# Charge and shape at the surface of an mRNA interferase

How does a small protein grip a surface where arginines lie beside an exposed tryptophan and proline-bearing loops? Charged groups are costly to take out of water, while rings are readily buried, and a binder must accommodate both within a small area. This site on a bacterial mRNA interferase poses that problem to a minibinder of 76 residues.

Target sequence: MKMKSDEPAEVRRGDILWINCDPSVGAEPRKTRTCLVVSNDLANRFGQAVTVIPTQRYSAERARRAYMVDLRGPRSDLPSARVANASMIMTYDRSRIAARAGRVSRETLRAVDSALALHLGIEAAREAG

Starting binder: QSPDEVSVNFGLHDGKFYAWMEHRGKEFTREVTEDQFDEVEDLVDENAPNGLAPLDKAVAMMAKVVPELVEEFLAN

Predicted complex (target, then binder):
Amino acid sequence: MKMKSDEPAEVRRGDILWINCDPSVGAEPRKTRTCLVVSNDLANRFGQAVTVIPTQRYSAERARRAYMVDLRGPRSDLPSARVANASMIMTYDRSRIAARAGRVSRETLRAVDSALALHLGIEAAREAG
Amino acid sequence: QSPDEVSVNFGLHDGKFYAWMEHRGKEFTREVTEDQFDEVEDLVDENAPNGLAPLDKAVAMMAKVVPELVEEFLAN
Repeated sequence: MKMKSDEPAEVRRGDILWINCDPSVGAEPRKTRTCLVVSNDLANRFGQAVTVIPTQRYSAERARRAYMVDLRGPRSDLPSARVANASMIMTYDRSRIAARAGRVSRETLRAVDSALALHLGIEAAREAG
Repeated sequence: QSPDEVSVNFGLHDGKFYAWMEHRGKEFTREVTEDQFDEVEDLVDENAPNGLAPLDKAVAMMAKVVPELVEEFLAN
């Protein structure tokens, strides 16, 4: 059984992935965004889908917006400094994963956790905000 | 669905960055730099959040970043 050349062998929470976000199906290039994996690793290992939040190019203005998390960190394969939008939670079939773009630090992932909890109304996270 | 709307798209394929425009079933594509890709993404996020914009708006925003794509688009 062969692994697809465009799918990572392992998907883990904290990975940054290029994901085909286009609702259309086909073989041609599709609209693609970098997204941060936020699903837990049990779901990632055994599930057909991955839950993510999209990233955008970093700017100080974007970083000040509600639920935006500064992802700036050392990943040479990241195209630019990015922020993640924790208010835009999406679930995609794993076949939509086009490539690995990088990974965030554990510290950054804790900030993402806080932003997700705040957006989703989980009481424990609102203490930080 | 509006006949004067243009689909503005961007994506990664085989390790390369692309931007393209689709109108009335015709597609015009260019390989772009990472910086151009990021600028197209920013423009779409700001001006065409569902990837669709009126013709004049799509042309105006894309001409700033990928003028050769717009030239081909307008010629056809």

The binder meets the target mainly through its first two strands and its first helix. All structures here are computed, and computation rather than measurement decides whether a change strengthens, weakens or maintains binding. Each design is compared with the parent sequence, meaning the best one so far, and its changes carry forward only if it outperforms that parent.

## 1. E41->K

What happens when a glutamate in the binder's first helix becomes lysine?

Result: The modelled interface deteriorates sharply. In the parent sequence, E41 forms salt bridges with target R33 and R82. With lysine, the binder has no reliable placement, probably because a positive charge now faces the arginines that glutamate attracts.

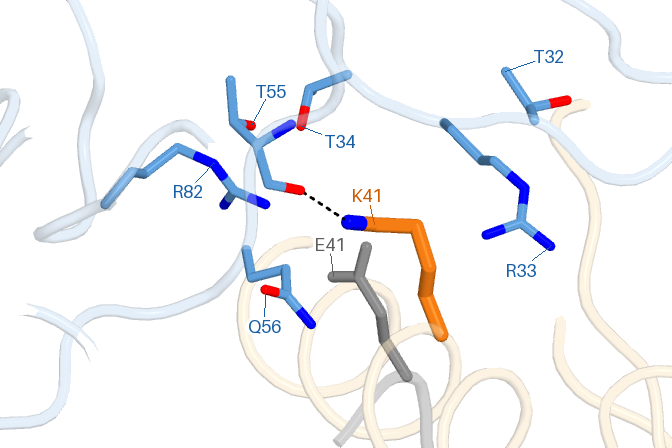
E41->K, with the old side chain in gray, the new one in orange and target residues, including R33 and R82, in blue. Only one of the repeated predictions is pictured each time, with dashes for its possible hydrogen bonds; the description keeps to bonds found in a majority of the models.

## 2. H13->A

Does it matter if a histidine on the binder's first strand is trimmed to alanine?

Result: The design performs about as well as its parent in silico. Either side chain only grazes target P29, so the histidine ring seems to contribute little in this setting. H13 stays.

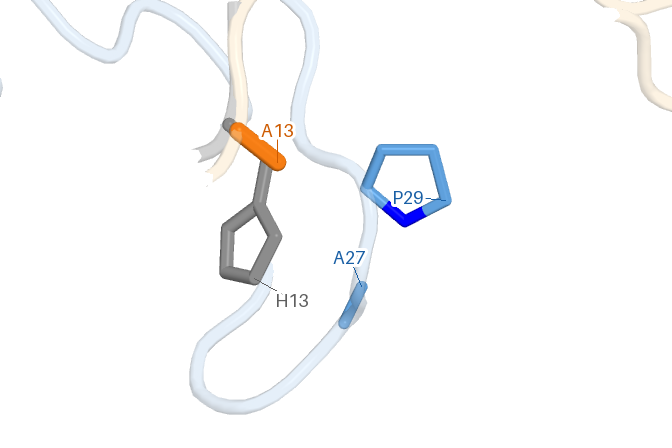
H13->A beside target A27 and P29.

## 3. D35->Q + D42->V

What follows when two aspartates in the first helix become neutral residues?

Result: This design underperforms by a wide margin in silico. Binder D35 only brushes target R57, whereas D42 lies against it and forms salt bridges with target R57 and R62. The variant cannot be positioned with confidence. Losing the charge of D42 is the likelier cause, though the changes are not tested separately.

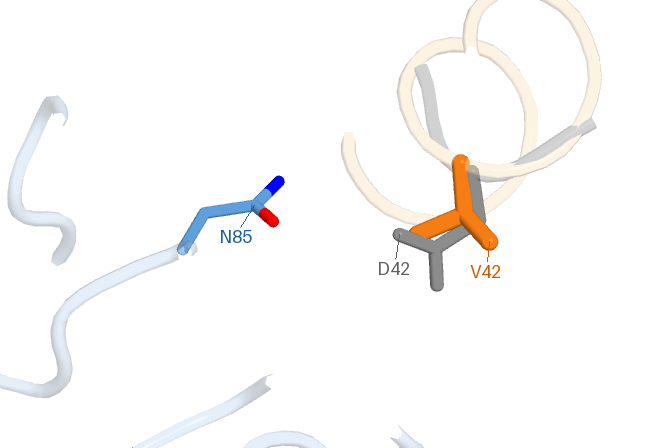
D42->V near target N85, with the old binder laid onto the new pose.

## 4. G11->D

How does the first strand respond when its glycine gains an acidic side chain?

Result: The modelled interface deteriorates severely. Binder G11 lightly touches target R30, K31 and T32, and its neighbours F10 and L12 hydrogen-bond to T32 through their backbones. With aspartate, no dependable binding arrangement emerges. Despite the positive charges nearby, there may be no room for this side chain where the chains run so close.

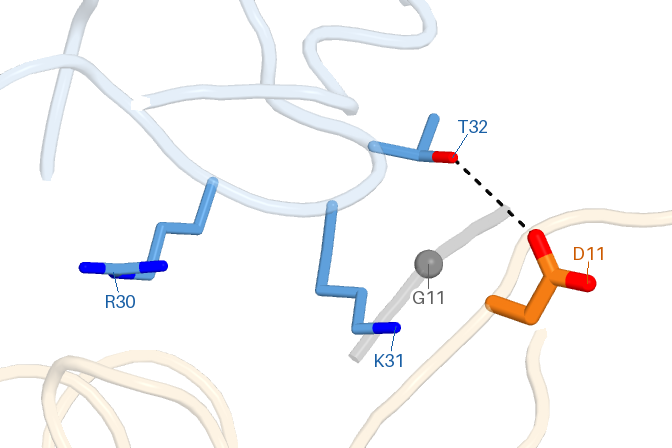
G11->D beside target R30, K31 and T32.

## 5. F37->D + D38->W

What if an aromatic residue and an acid effectively trade places in the first helix?

Result: The design falls far below its parent in silico. Binder F37 rests on target W18, while D38 lies against target R57, hydrogen-bonds to S80 and pairs with R82. The variant's placement is uncertain. A charge facing the tryptophan and a bulky ring in the polar site could each be responsible.

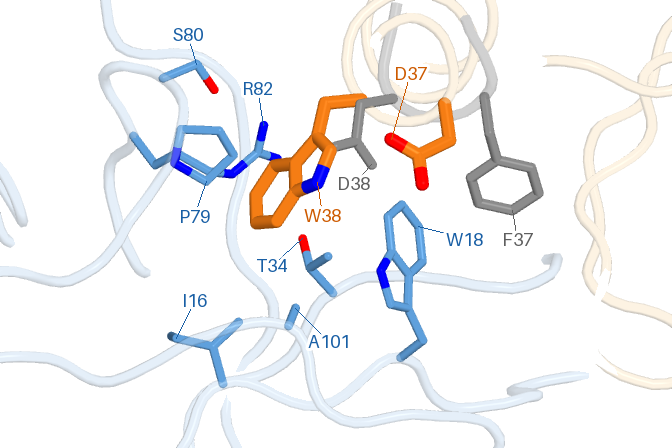
F37->D + D38->W near target W18, S80 and R82, with the old binder laid onto the new pose.

## 6. E39->L + D45->R

Suppose one acid in that helix becomes hydrophobic and another basic: how does the design fare?

Result: It underperforms heavily in silico. Binder E39 scarcely reaches target R57, but D45 forms a salt bridge with target R33 and a hydrogen bond with Q56. No convincing complex is predicted for the variant. Repulsion between the new arginine and target R33 is a plausible cause, although the leucine may contribute.

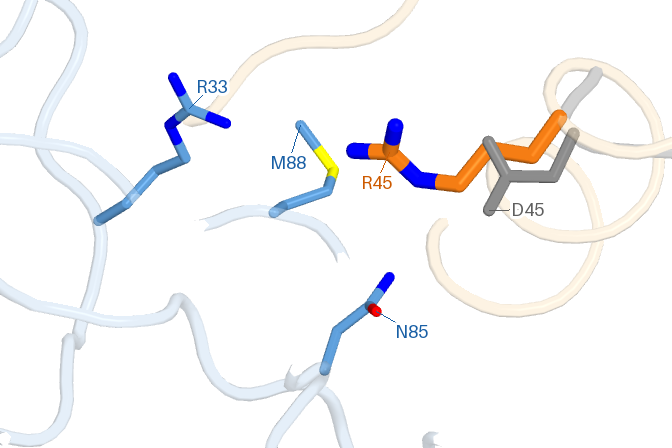
D45->R near target R33, N85 and M88, with the old binder laid onto the new pose.

## 7. E27->R

What does a charge reversal do on the binder's third strand?

Result: The modelled interface improves, and R27 joins the parent sequence. Glutamate has no lasting partner here, whereas arginine forms a salt bridge with target E28 and a hydrogen bond to the backbone of target P29. Binder L12 also gains contact with target M3, and binder H13 a hydrogen bond to the backbone of target A27. Even within a largely basic site, this acidic spot appears to favor a positive partner.

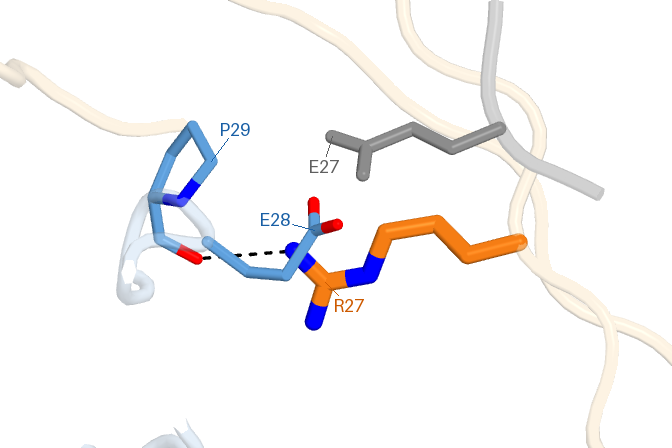
E27->R beside target E28 and P29.

## 8. K57->Q

What is the effect of replacing a lysine in the second helix with glutamine?

Result: The modelled interface is essentially unchanged. Neither residue keeps in contact with the target, which probably explains the indifference. The binder retains K57.

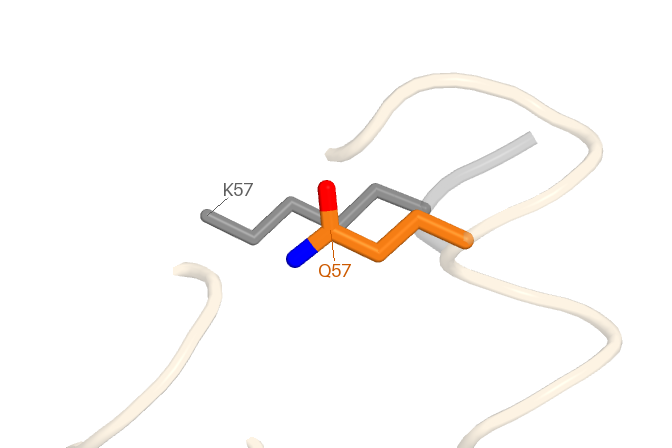
K57->Q, with no target residue close enough to be drawn.

## 9. S7->E

How does the first strand take a glutamate in place of serine?

Result: The design is roughly level with its parent in silico, so S7 remains. Serine has no regular target contact, while glutamate sits near the like charge of target D22. A salt bridge between binder E46 and target R65 also disappears. Neither difference carries an evident cost.

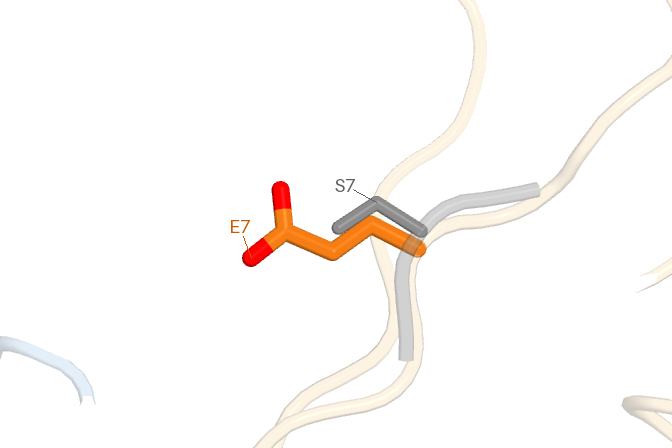
S7->E, with no target residue close enough to be drawn.

## 10. N9->W + R27->E

What happens when the first strand gains a tryptophan and position 27 returns to glutamate?

Result: The modelled interface deteriorates. Tryptophan lies against target K31, as asparagine does. Binder E27, however, faces target E28 with a like charge and lacks the arginine's bonds. Binder F10 also loses contact with target R33, and binder H13 its hydrogen bond to target A27. Given design 7, the reversal probably explains the decline, leaving the effect of W9 unclear.

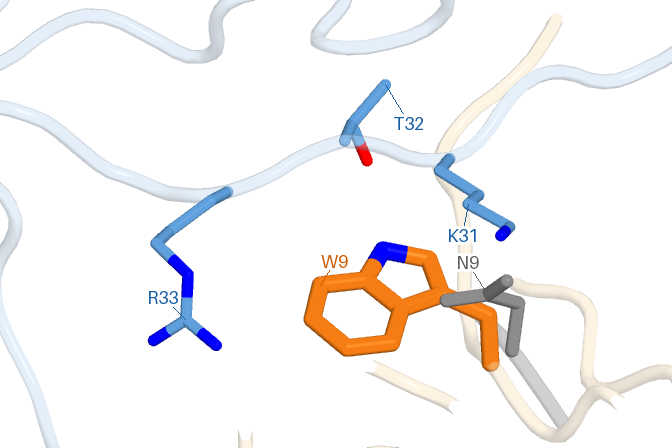
N9->W beside target K31, T32 and R33.

## 11. S7->E + E34->W

What if glutamate at position 7 comes with a tryptophan near the start of the first helix?

Result: The design outperforms its parent in silico, and both changes carry forward. Binder E34 touches target M1 and hydrogen-bonds to its backbone, whereas W34 spreads against target M1, W18 and P79. Binder D38 gains bonds to target R57 and S80, while binder F10 loses contact with target R33. E7 finds no stable partner and is neutral alone, so the broad nonpolar ring of W34 probably supplies the gain.

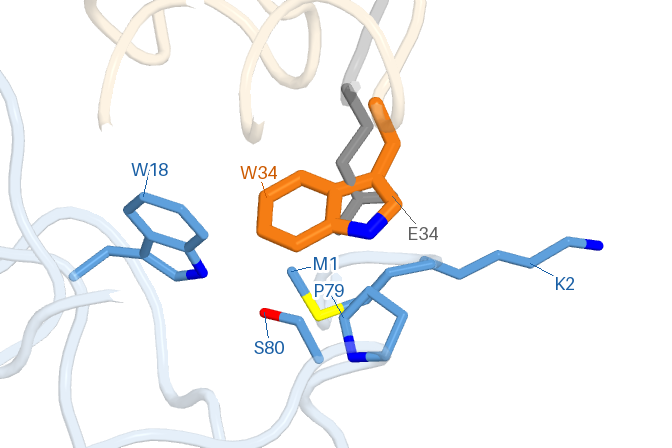
E34->W among target M1, W18, P79 and S80.

## 12. L12->R + T29->I

How does an arginine on the first strand combine with an isoleucine on the third?

Result: The modelled interface improves, and this design becomes the parent sequence. R12 keeps leucine's contacts with target W18 and T32, including the backbone hydrogen bond, but not with M3. Its long hydrocarbon stem may stand in for leucine. I29 settles against target P29, whereas threonine has no steady contact. The gain comes despite losing the hydrogen bond from binder H13 to target A27 and the salt bridge from binder D38 to target R57. Neither change can be credited alone.

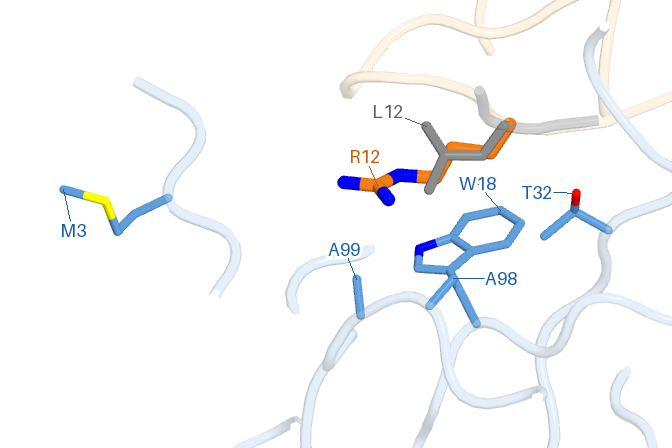
L12->R among target M3, W18 and T32.

## 13. R12->P + D45->K

What comes of placing proline in the first strand and lysine in the first helix?

Result: The design greatly underperforms in silico. In the parent, R12 makes a backbone hydrogen bond to target T32, and D45 engages target R33 and Q56. The variant has no trustworthy placement. Proline lacks a backbone NH and can distort a strand, while lysine would repel target R33, so either could be at fault.

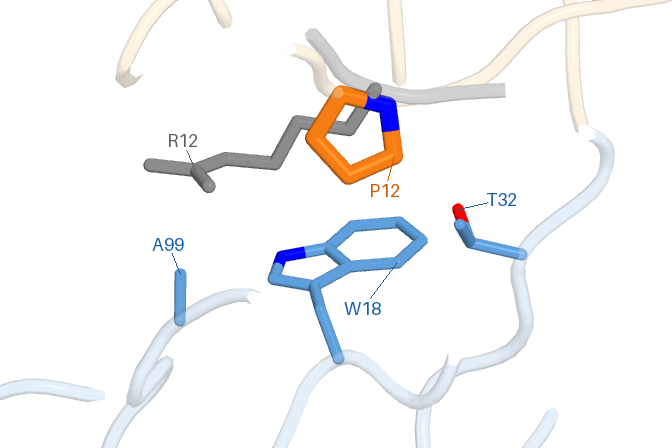
R12->P beside target W18, T32 and A99.

## 14. R12->F + H13->K

What if these first-strand neighbours become phenylalanine and lysine?

Result: The modelled interface deteriorates. F12 preserves the contacts with target W18 and T32 and adds A99. K13 stays against target P29 and hydrogen-bonds to the backbone of A27. Binder F10 and D38 even regain contacts with target R33 and R57, respectively. These apparent gains do not explain the outcome.

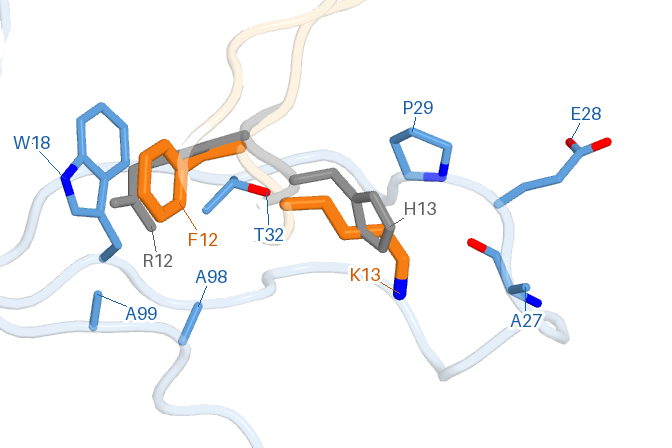
R12->F + H13->K among target W18, A27, P29, T32 and A99.

## 15. R12->E + Y18->R

How does the binder fare with an acid on its first strand and an arginine on its second?

Result: It underperforms severely in silico. E12 keeps the contact with target W18 and the backbone hydrogen bond to T32, but no longer nestles against T32. Binder Y18 rests on target P29, which R18 hardly reaches, and binder H13 loses its contact there too. Uncovering that proline may be costly, but the effect cannot be separated from the charge reversal.

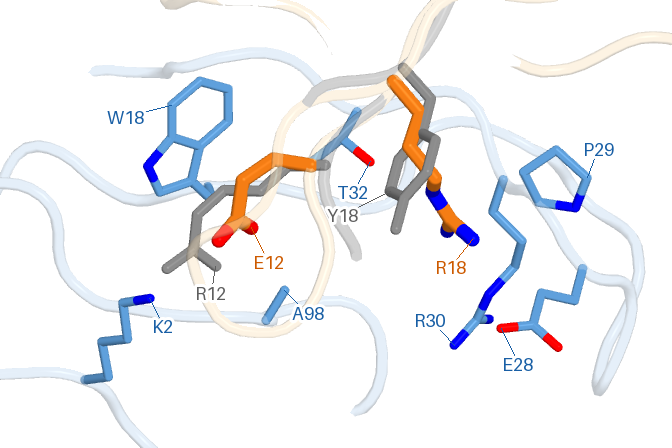
R12->E + Y18->R among target W18, P29 and T32.

## 16. W20->Y + W34->E

What happens when tryptophans in the second strand and first helix become tyrosine and glutamate?

Result: The parent outperforms this design in silico. Binder W20 covers target P29, R30 and K31, while the smaller tyrosine lies only against R30 and hydrogen-bonds to the backbone of K31. Binder W34, in this parent, rests on target L78 and P79, whereas glutamate merely skims S80. Binder D38 also loses its hydrogen bond to S80. The lost ring surface seems to outweigh new salt bridges from binder E7 and E22 to target R30 and new packing of binder F10 against target T32.

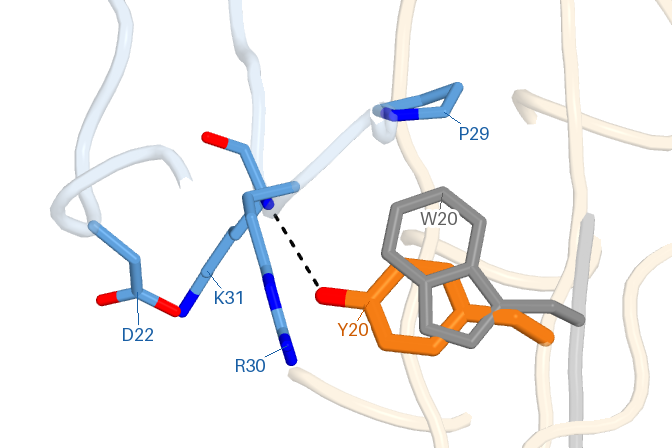
W20->Y beside target P29, R30 and K31.

## 17. F17->Q + E41->D

What follows if a second-strand phenylalanine turns polar while a first-helix acid is shortened?

Result: The modelled interface deteriorates drastically. In the parent, F17 lies against target W18, and E41 bridges target R33 and R82. The variant cannot be placed reliably. Glutamine may cover the tryptophan poorly, and aspartate may fall short of the arginines despite keeping the charge.

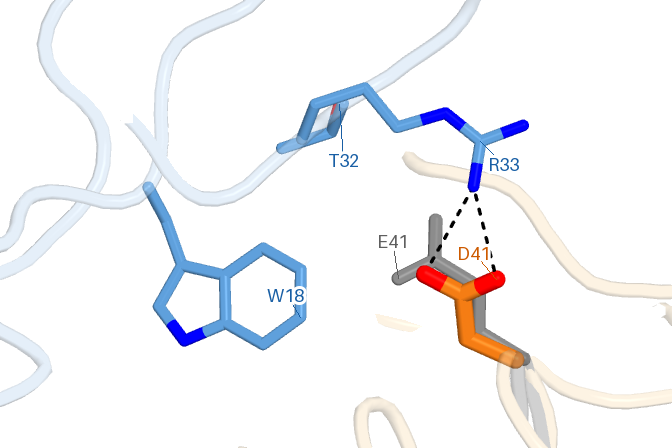
E41->D near target W18, T32 and R33, with the old binder laid onto the new pose.

## 18. D14->P + F17->L

How does a proline in a binder loop combine with leucine at position 17?

Result: The design underperforms by a large margin in silico. Binder D14 has no persistent target contact, while F17 meets target W18, and the variant yields no well-defined complex. Leucine may be a poor substitute for the flat ring, or proline may distort the turn between the first two strands.

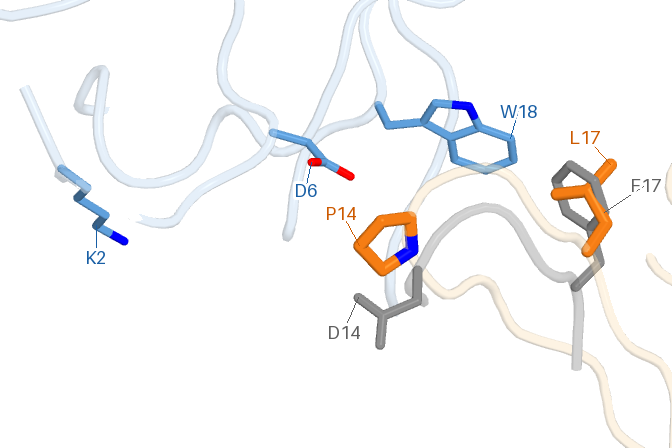
D14->P + F17->L near target K2, D6 and W18.

## What does this target want from a binder?

The best sequence is design 12, which carries S7->E + L12->R + E27->R + T29->I + E34->W and far outperforms the starting binder in silico.

Final binder: QSPDEVEVNFGRHDGKFYAWMEHRGKRFIREVTWDQFDEVEDLVDENAPNGLAPLDKAVAMMAKVVPELVEEFLAN

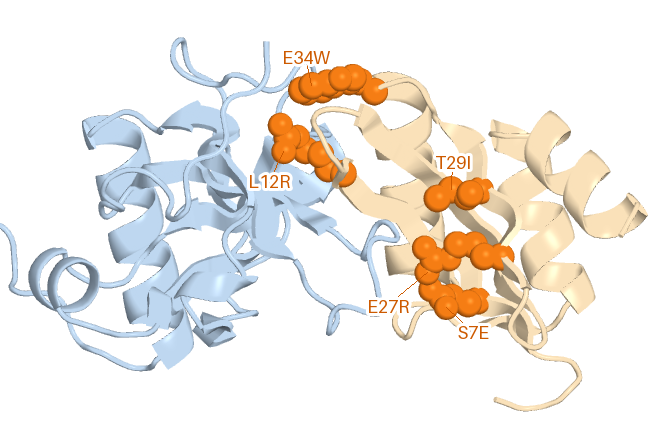
The final complex, with the target in pale blue, the binder in pale orange and the side chains that differ from the start as orange spheres.

The predictions favor an acidic face on the binder's first helix. In the confidently modelled final complex, D38, E39, E41, D42, D45 and E46 meet target R33, R57, R62 and R82. The clearest case is for glutamate at binder position 41. Binder position 27 calls for the opposite charge, an arginine facing target E28.

They also favor broad nonpolar cover: binder F17 and F37 on target W18, binder W34 on target L78 and P79, and binder Y18, W20 and I29 around target P29. Along the first strand, they favor backbone hydrogen bonds from positions 10 and 12 to target T32, with glycine between them and arginine at 12, at least alongside I29.

Predicted binding suffers in designs that reverse or remove the helix's central acids, put aspartate at position 11, introduce proline in or just after the first strand, or shrink the contacting rings. Many of these warnings rest on paired changes, so they apply most firmly to the combinations tried.